# Editing a nanobody against a Parvibaculum reductase domain

A phenylalanine on one of the target's strands lies where two loops of a nanobody meet, among valines, tyrosines and acidic residues. The target is a reductase C-terminal domain-containing protein from Parvibaculum sp., possibly one domain of it. Every structure and outcome here comes from computation, not measurement.

Target: MPWFWSDQYDLKLQIVGLSAGYDEVVVRGDPENERSFAVFYLKDGVMIASDAVNRAPEHMMSRRLIAAKAKIPAAKLADESINMKDMAE

Starting nanobody: QVQLQESGGGLVQAGGSLRLSCAASGTTRIPFAMGWYRQAPGKEREFVATIKLFGSTEYADSVKGRFTISRDNAKNTVYLQMNSLKPEDTAVYYCAVQDLKGVVRRGEYDYWGQGTQVTVSS

In silico complex, binder last:
């Protein structure tokens, strides 16, 4: 059984958008070792949905990026050295 | 290492129902996408249904309203409830799993099962 299912009382899941039609998925964080990560769904480089686990900044920025139909390179989204506030640049 | 074990296939009359199961064992990563594909004799393997880690689903148009995919994350198991079966649903059904990692493309599954035969007689 994966570790994060056994600790679900610590798991704050925030979901935005509809993932249907995605062509790429980007993971930000280390889900095998941490109870904190985000999954971004892209279509033609445009973010259309996200699933955030204990990642409120990722969730809040994803709401803005999805509404703006922002194009962001997958590698940038995955790079935790880049602050989420800078994703619109 | 990762092993996918399908079960629940068989022979059923048109209009009947079957429930397929696929358990993933030996995993070292969290399954992101779990899905079902099927292949009829002489045809290409085709998409049936997929379910992502937090429950979002997609279905082929040919099965919408008749098939329901679900998953049990605690057991790393995916299910396909097949209702109102038709002879054209006859195929070998394959379970597929895509790991949660990095950047991956939709439909690029890491592991495939051996398949389970579904035969729908008229």
């Amino acid at each position: 059984m994966p570790w994060f299912w056994s600790d679900q009382y610590d798991l704050k899941l925030q979901i935005v958008g509809l993932s249907a039609g995605y062509d790429e998925v980007v993971v930000r964080g280390d889900p095998e070792n941490e109870r904190s990560f985000a999954v971004f769904y892209l279509k033609d480089g445009v973010m259309i949905a996200s699933d955030a686990v204990n990642r409120a900044p990722e969730h809040m920025m994803s709401r803005r990026l999805i509404a703006a139909k922002a194009k962001i390179p997958a590698a940038k989204l995955a790079d935790e050295s880049i602050n989420m506030k800078d994703m619109a640049e | 290492q990762v092993q996918l074990q399908e079960s629940g296939g068989g022979l059923v009359q048109a209009g009947g129902s079957l429930r397929l199961s696929c358990a993933a064992s030996g995993t070292t990563r969290i399954p992101f996408a779990m899905g079902w594909y099927r292949q009829a004799p002489g045809k290409e393997r085709e998409f049936v249904a997929t379910i992502k880690l937090f429950g979002s689903t997609e279905y082929a148009d040919s099965v919408k309203g008749r098939f329901t995919i679900s998953r049990d994350n605690a057991k790393n198991t995916v299910y396909l409830q097949m209702n109102s079966l038709k002879p054209e649903d006859t195929a070998v059904y394959y379970c597929a799993v895509q790991d949660l990692k990095g950047v991956v493309r939709r439909g690029e599954y890491d592991y495939w099962g051996q398949g389970t035969q579904v035969t729908v007689s008229s």

Numbering is sequential along each chain, not by an antibody scheme. At the start, nanobody F54 in CDR2 and L100 in CDR3 both touch that phenylalanine, target F37. CDR3 also pairs its backbone with the target strand from D23 to V27, while CDR1 lies against target P31, E32 and Y41. All edits are in the nanobody, and each candidate is made from, and compared with, the best design so far.

## V104->Y

What does an aromatic ring do at this CDR3 position?

Prediction: The candidate comes out far behind. Tyrosine keeps valine's backbone hydrogen bond to target V25 and adds packing there. Nanobody V103 gains contact with target E24, while nanobody R105 loses its salt bridge to it. These contacts alone do not explain so large a drop.

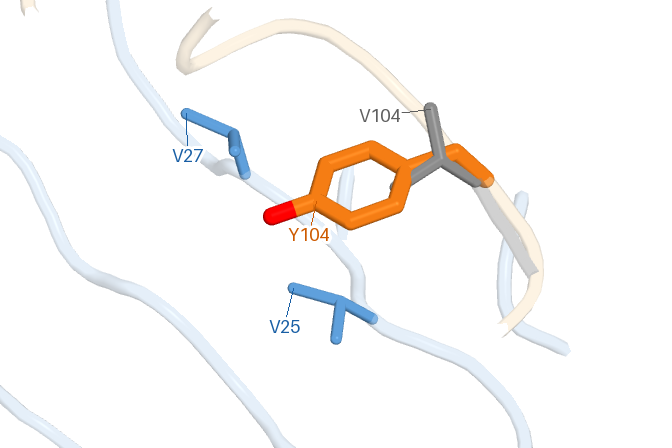
V104->Y near target V25 and V27, with the old side chain gray, the new one orange and target residues blue. Dashes in these pictures mark polar contacts in a single prediction; the text counts only contacts that most of the models share.

## V104->L

How does leucine fare in the same place?

Prediction: Predicted affinity is higher, and L104 is carried forward. The contacts change just as with tyrosine, including the added packing on target V25 and the lost salt bridge. The difference may be shape: a flexible aliphatic chain could settle against the strand where a rigid ring fits poorly.

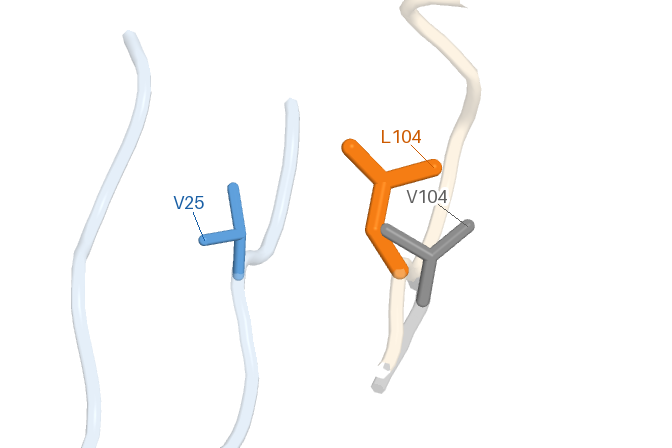
V104->L beside target V25.

## L100->Y

What follows when this CDR3 leucine becomes tyrosine?

Prediction: The edit is predicted to be severely damaging. Leucine packs against target V27, P31 and F37, whereas the tyrosine candidate has no reliable binding pose. A larger ring with a polar hydroxyl probably suits this nonpolar patch badly.

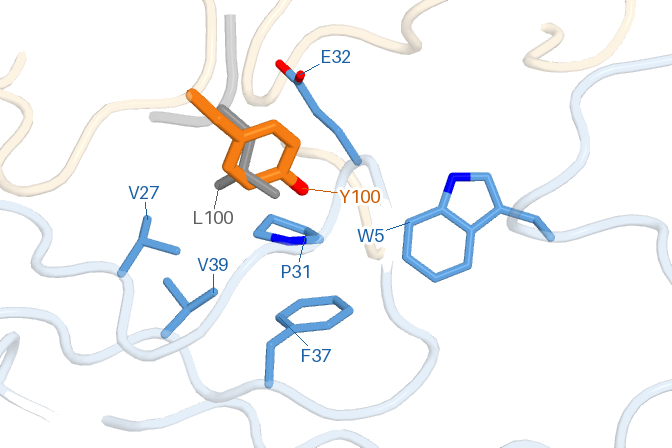
L100->Y with target W5, V27, P31, E32, F37 and V39.

## E58->K

What does reversing a charge in CDR2 do?

Prediction: This candidate falls far behind, with no dependable pose. The original glutamate only grazes target A20, G21 and Y22, so direct contacts offer little explanation.

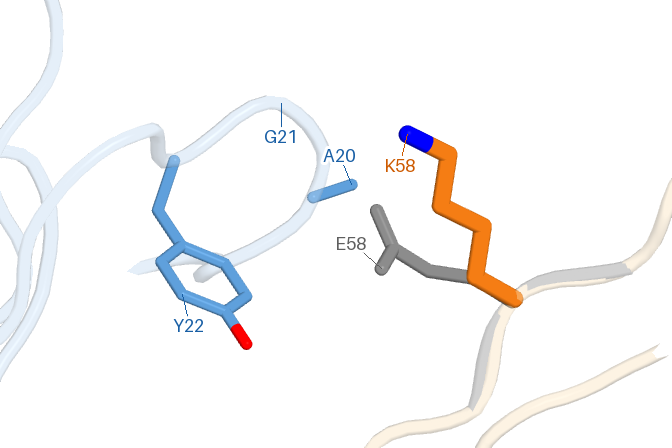
E58->K laid onto the earlier pose, near target A20, G21 and Y22.

## K52->L

How does leucine compare with lysine here in CDR2?

Prediction: The edit is predicted to be advantageous, and L52 joins the best design so far. Lysine packs on target Y22 alone, while leucine reaches Y41 too. A nonpolar side chain plausibly fits between these rings without the cost of burying a charge.

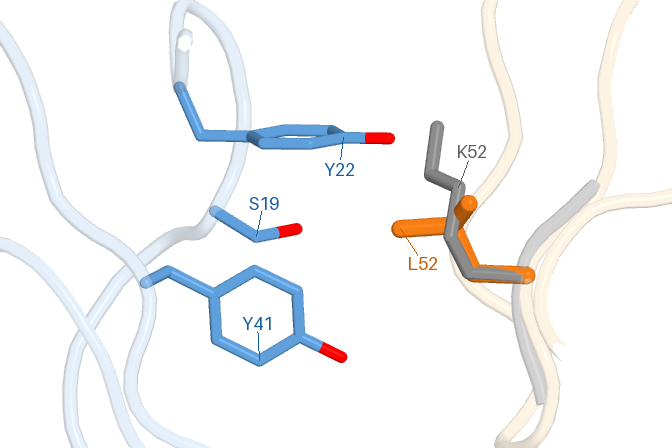
K52->L with target S19, Y22 and Y41.

## T28->S

Does removing a methyl group in CDR1 matter?

Prediction: Predicted affinity is about the same, and T28 stays. Both residues merely brush target E32, so the methyl probably has little to do.

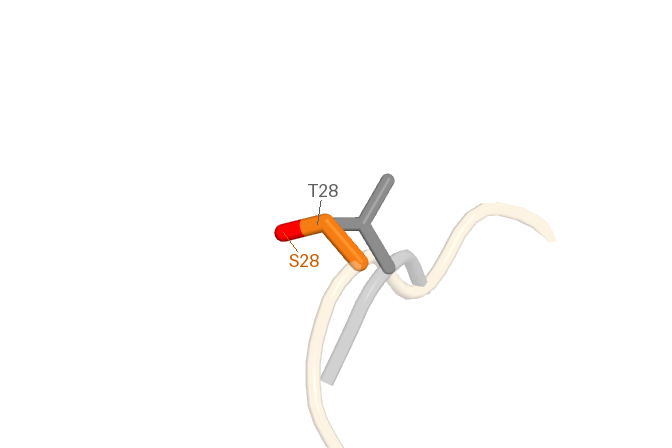
T28->S, with no target residue close enough to draw.

## R29->P

What happens with proline in place of this CDR1 arginine?

Prediction: The edit is predicted to be tolerated, but is not kept. Arginine's packing and salt bridge with target E32 dwindle to a glancing contact, and nanobody I30 leaves target F4. The charge pair seems to contribute little, as is common where water competes.

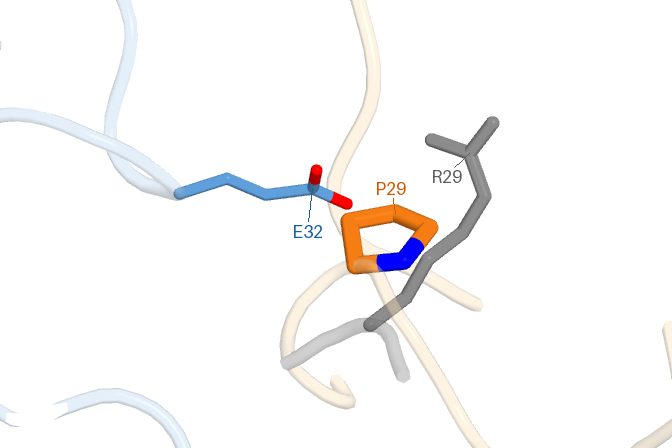
R29->P beside target E32.

## F54->L

How does leucine compare with the CDR2 phenylalanine?

Prediction: The two come out about level, and F54 stays. Leucine keeps target F37, D51 and V53, trading F4 and L13 for W5, while several contacts elsewhere shift. This mostly hydrophobic hollow appears not to require a ring.

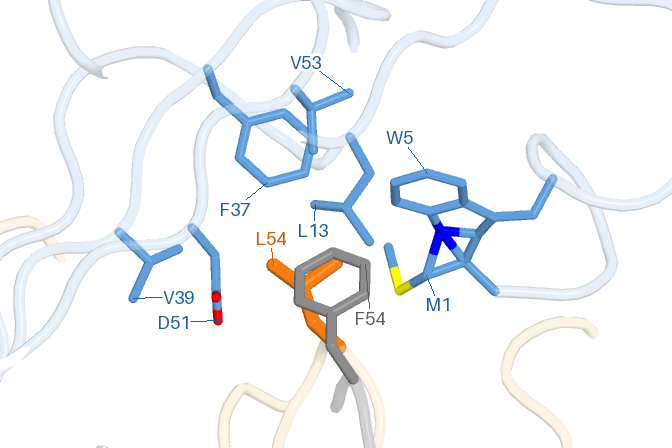
F54->L with target M1, W5, L13, F37, V39, D51 and V53.

## F32->M, L52->F and G102->D

What comes of editing all three CDRs together?

Prediction: Predicted affinity is far lower, and no convincing pose emerges. Beforehand, nanobody F32 packs on target V25 and Y41, L52 on target Y22 and Y41, and G102 bonds to the backbone of target V27. Reshaping both partners of Y41 could hurt, as could the new charge, but the effects cannot be separated.

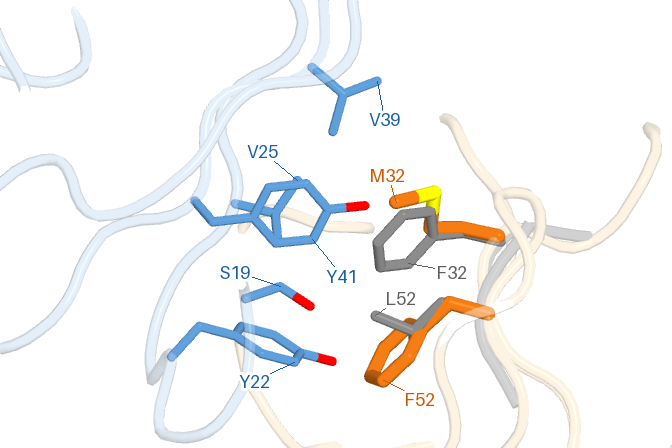
L52->F and F32->M laid onto the earlier pose, with target S19, Y22, V25, V39 and Y41.

## L104->M

What does an unbranched side chain do at 104?

Prediction: The candidate draws roughly even, so L104 remains. Methionine preserves the backbone bond and packing with target V25, though nanobody R106 loses a hydrogen bond to the backbone of target Y22. This fits a preference for flexible nonpolar chains here.

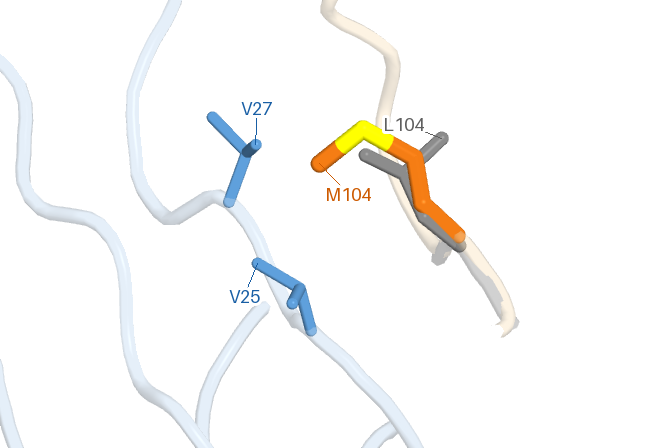
L104->M with target V25 and V27.

## V103->L, L104->Y and R106->S

How does the strand-pairing part of CDR3 respond to these edits?

Prediction: The set is predicted to be highly damaging and leaves the pose uncertain. The original residues touch target E24, V25, and Y22 with D23, respectively. Y104 is a suspect, having fared poorly alone, but the other edits may contribute.

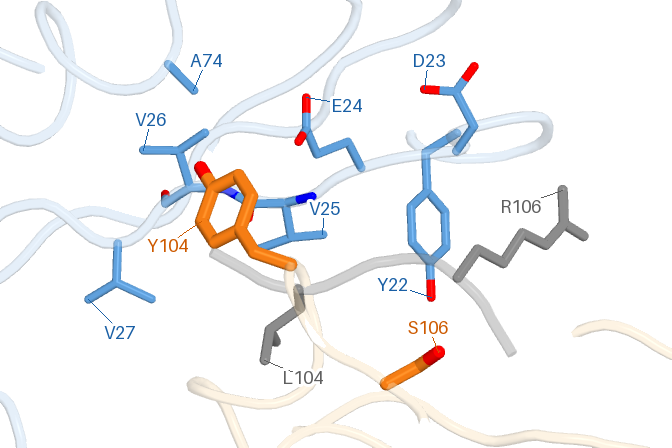
L104->Y and R106->S laid onto the earlier pose, with target Y22 through V27 and A74.

## L100->F

What does a ring without a hydroxyl do at 100?

Prediction: This candidate comes out behind. Phenylalanine touches the same target V27, P31 and F37 as leucine, but nanobody I30 loses target P31 as nanobody F54 gains target W5. Ring bulk may disturb neighbouring loops, with tyrosine's hydroxyl adding a further penalty.

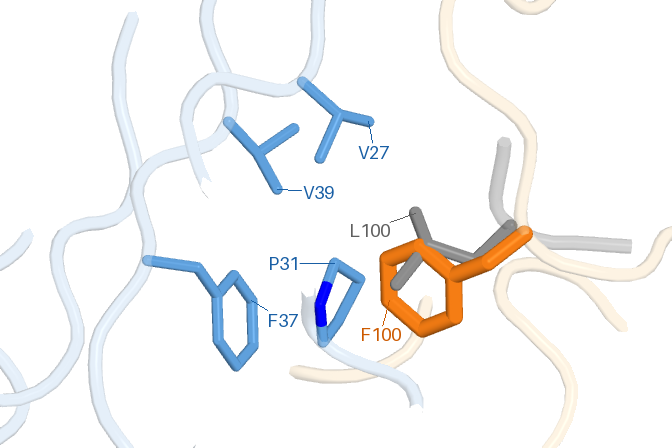
L100->F with target V27, P31, F37 and V39.

## L52->S

What happens with a small polar residue at 52?

Prediction: Predicted affinity is much lower. Leucine's packing on target Y22 and Y41 disappears, and serine makes no lasting contact. The salt bridge from nanobody R105 to target E24 returns but does not compensate. Serine is probably too short to cover the rings, which even lysine partly does.

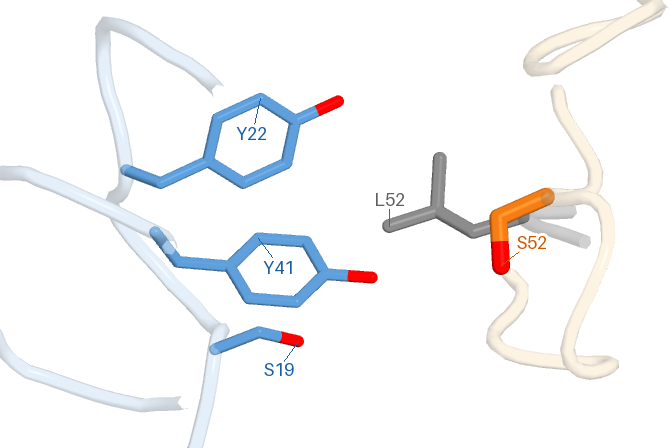
L52->S with target S19, Y22 and Y41.

## G102->R, V103->Y and R106->K

What do two larger residues and an exchange of basic residues do to CDR3?

Prediction: The candidate comes out ahead, and all three edits are carried forward. R102 keeps the backbone bond to target V27 and adds packing on A78. Position 103 moves from target E24 to V26, A74, A75 and A78. K106 keeps packing on target Y22 and D23 and the backbone bond to D23, but loses the hydrogen bond to Y22. Covering the small helical alanines may explain the gain, though no edit is isolated.

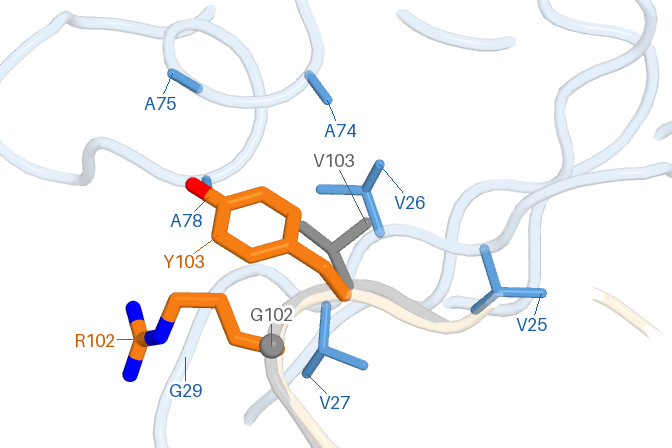
V103->Y and G102->R with target V25, V26, V27, G29, A74, A75 and A78.

## R105->P

What does proline do at this CDR3 position?

Prediction: The edit is predicted to be very damaging, with no trustworthy pose. Arginine hardly meets target D23 and E24, so the cause may lie in the backbone. Proline lacks an amide hydrogen and could distort the strand between nanobody L104 and K106, which both bond to the target.

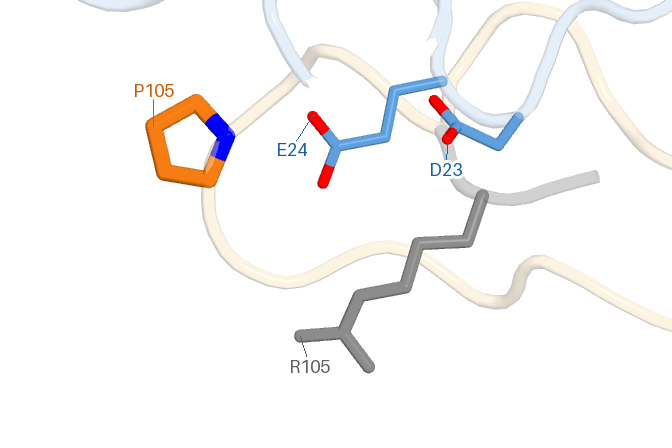
R105->P laid onto the earlier pose, near target D23 and E24.

## S56->N

How does asparagine compare with this CDR2 serine?

Prediction: The swap is predicted to be neutral, and S56 stays. Either polar side chain forms a hydrogen bond with target S19.

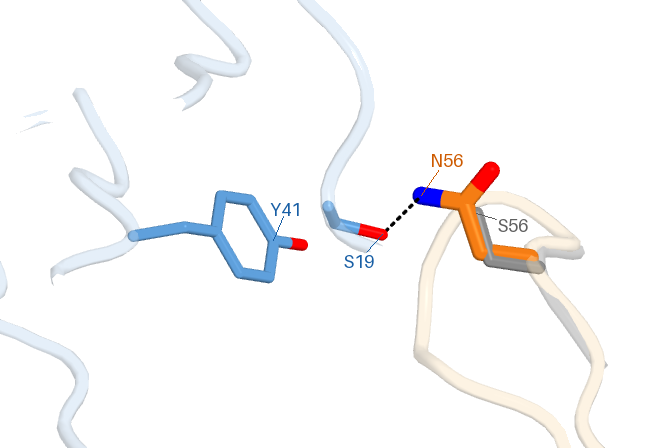
S56->N with target S19 and Y41.

## R29->Y, L100->P and Y103->F

What results from one edit in CDR1 and two in CDR3?

Prediction: Predicted affinity is lower. Y29 still packs on target E32, and F103 keeps tyrosine's partners. P100 gives up leucine's contacts with target V27 and P31, and nanobody I30 also loses P31. That makes proline the likeliest cause, although it is not tested alone.

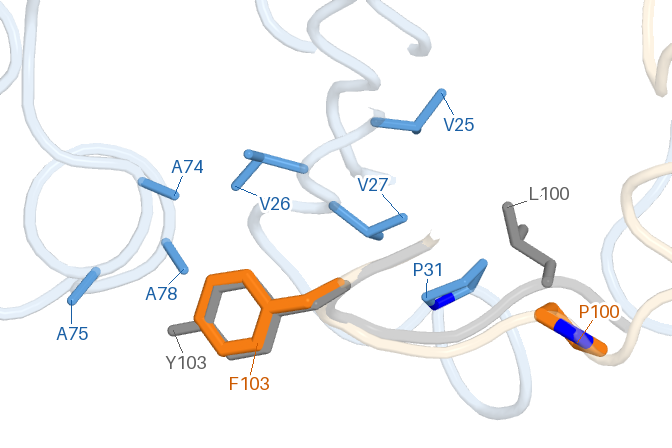
Y103->F and L100->P with target V25, V26, V27, P31, A74, A75 and A78.

## S56->G, Y103->F and K106->R

What happens when two hydroxyls go and arginine returns?

Prediction: Together the edits are predicted to be tolerated, but none is kept. G56 loses the hydrogen bond to target S19, R106 regains one to target Y22, and F103 still covers target V26 and the alanines. Neither hydroxyl seems essential, though gains and losses could cancel.

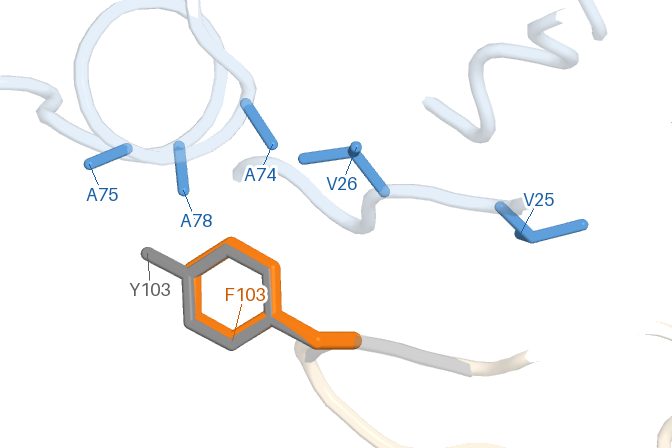
Y103->F with target V25, V26, A74, A75 and A78.

## L53->T, F54->T and K106->N

How do smaller polar residues fare in CDR2 and CDR3?

Prediction: The candidate lands far behind, in a different pose. Position 53 moves from target F4 to Y41. Position 54 leaves target L13, F37, D51 and V53 for V27, and 106 leaves target Y22 and D23, just skimming W5. Lost hydrophobic anchoring may be responsible, but the blame cannot be assigned to one edit.

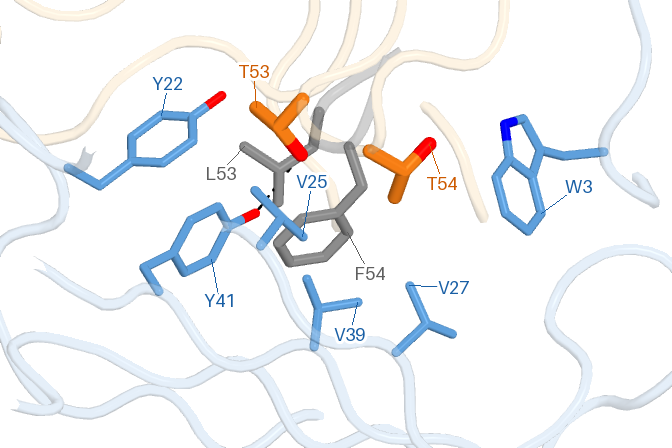
F54->T and L53->T, with the old binder laid onto the new pose, near target W3, Y22, V25, V27, V39 and Y41.

## What this target wants from a binder

The best design overall carries K52->L, G102->R, V103->Y, V104->L and R106->K. It comes out far ahead of the start in the prediction, with a confidently modelled interface.

Final nanobody: QVQLQESGGGLVQAGGSLRLSCAASGTTRIPFAMGWYRQAPGKEREFVATILLFGSTEYADSVKGRFTISRDNAKNTVYLQMNSLKPEDTAVYYCAVQDLKRYLRKGEYDYWGQGTQVTVSS

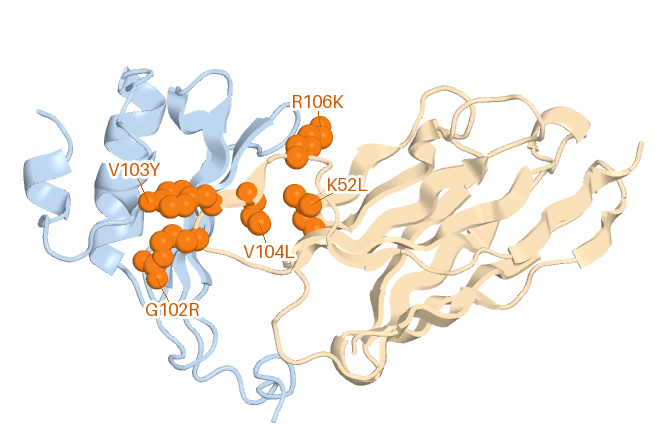
The final complex, with the target pale blue, the nanobody pale orange and side chains that differ from the start as orange spheres.

The predictions favor a CDR3 whose backbone at 102, 104 and 106 pairs with target V27, V25 and D23, surrounded by well-fitted hydrophobic packing. They favor leucine or methionine at 104, leucine at 100 against target V27 and P31, and leucine at 52 between target Y22 and Y41, which nanobody F32 also touches. Phenylalanine or leucine at 54 suits the hollow by target F37. An aromatic residue at 103 covering the target's helical alanines, with arginine at 102 and lysine or arginine at 106, is favored as a group. Positions 28, 29 and 56 appear more forgiving.

The predictions argue against rings at 100, tyrosine at 104, serine at 52, lysine at 58 and proline at 105. They also caution against making 53, 54 and 106 small and polar together.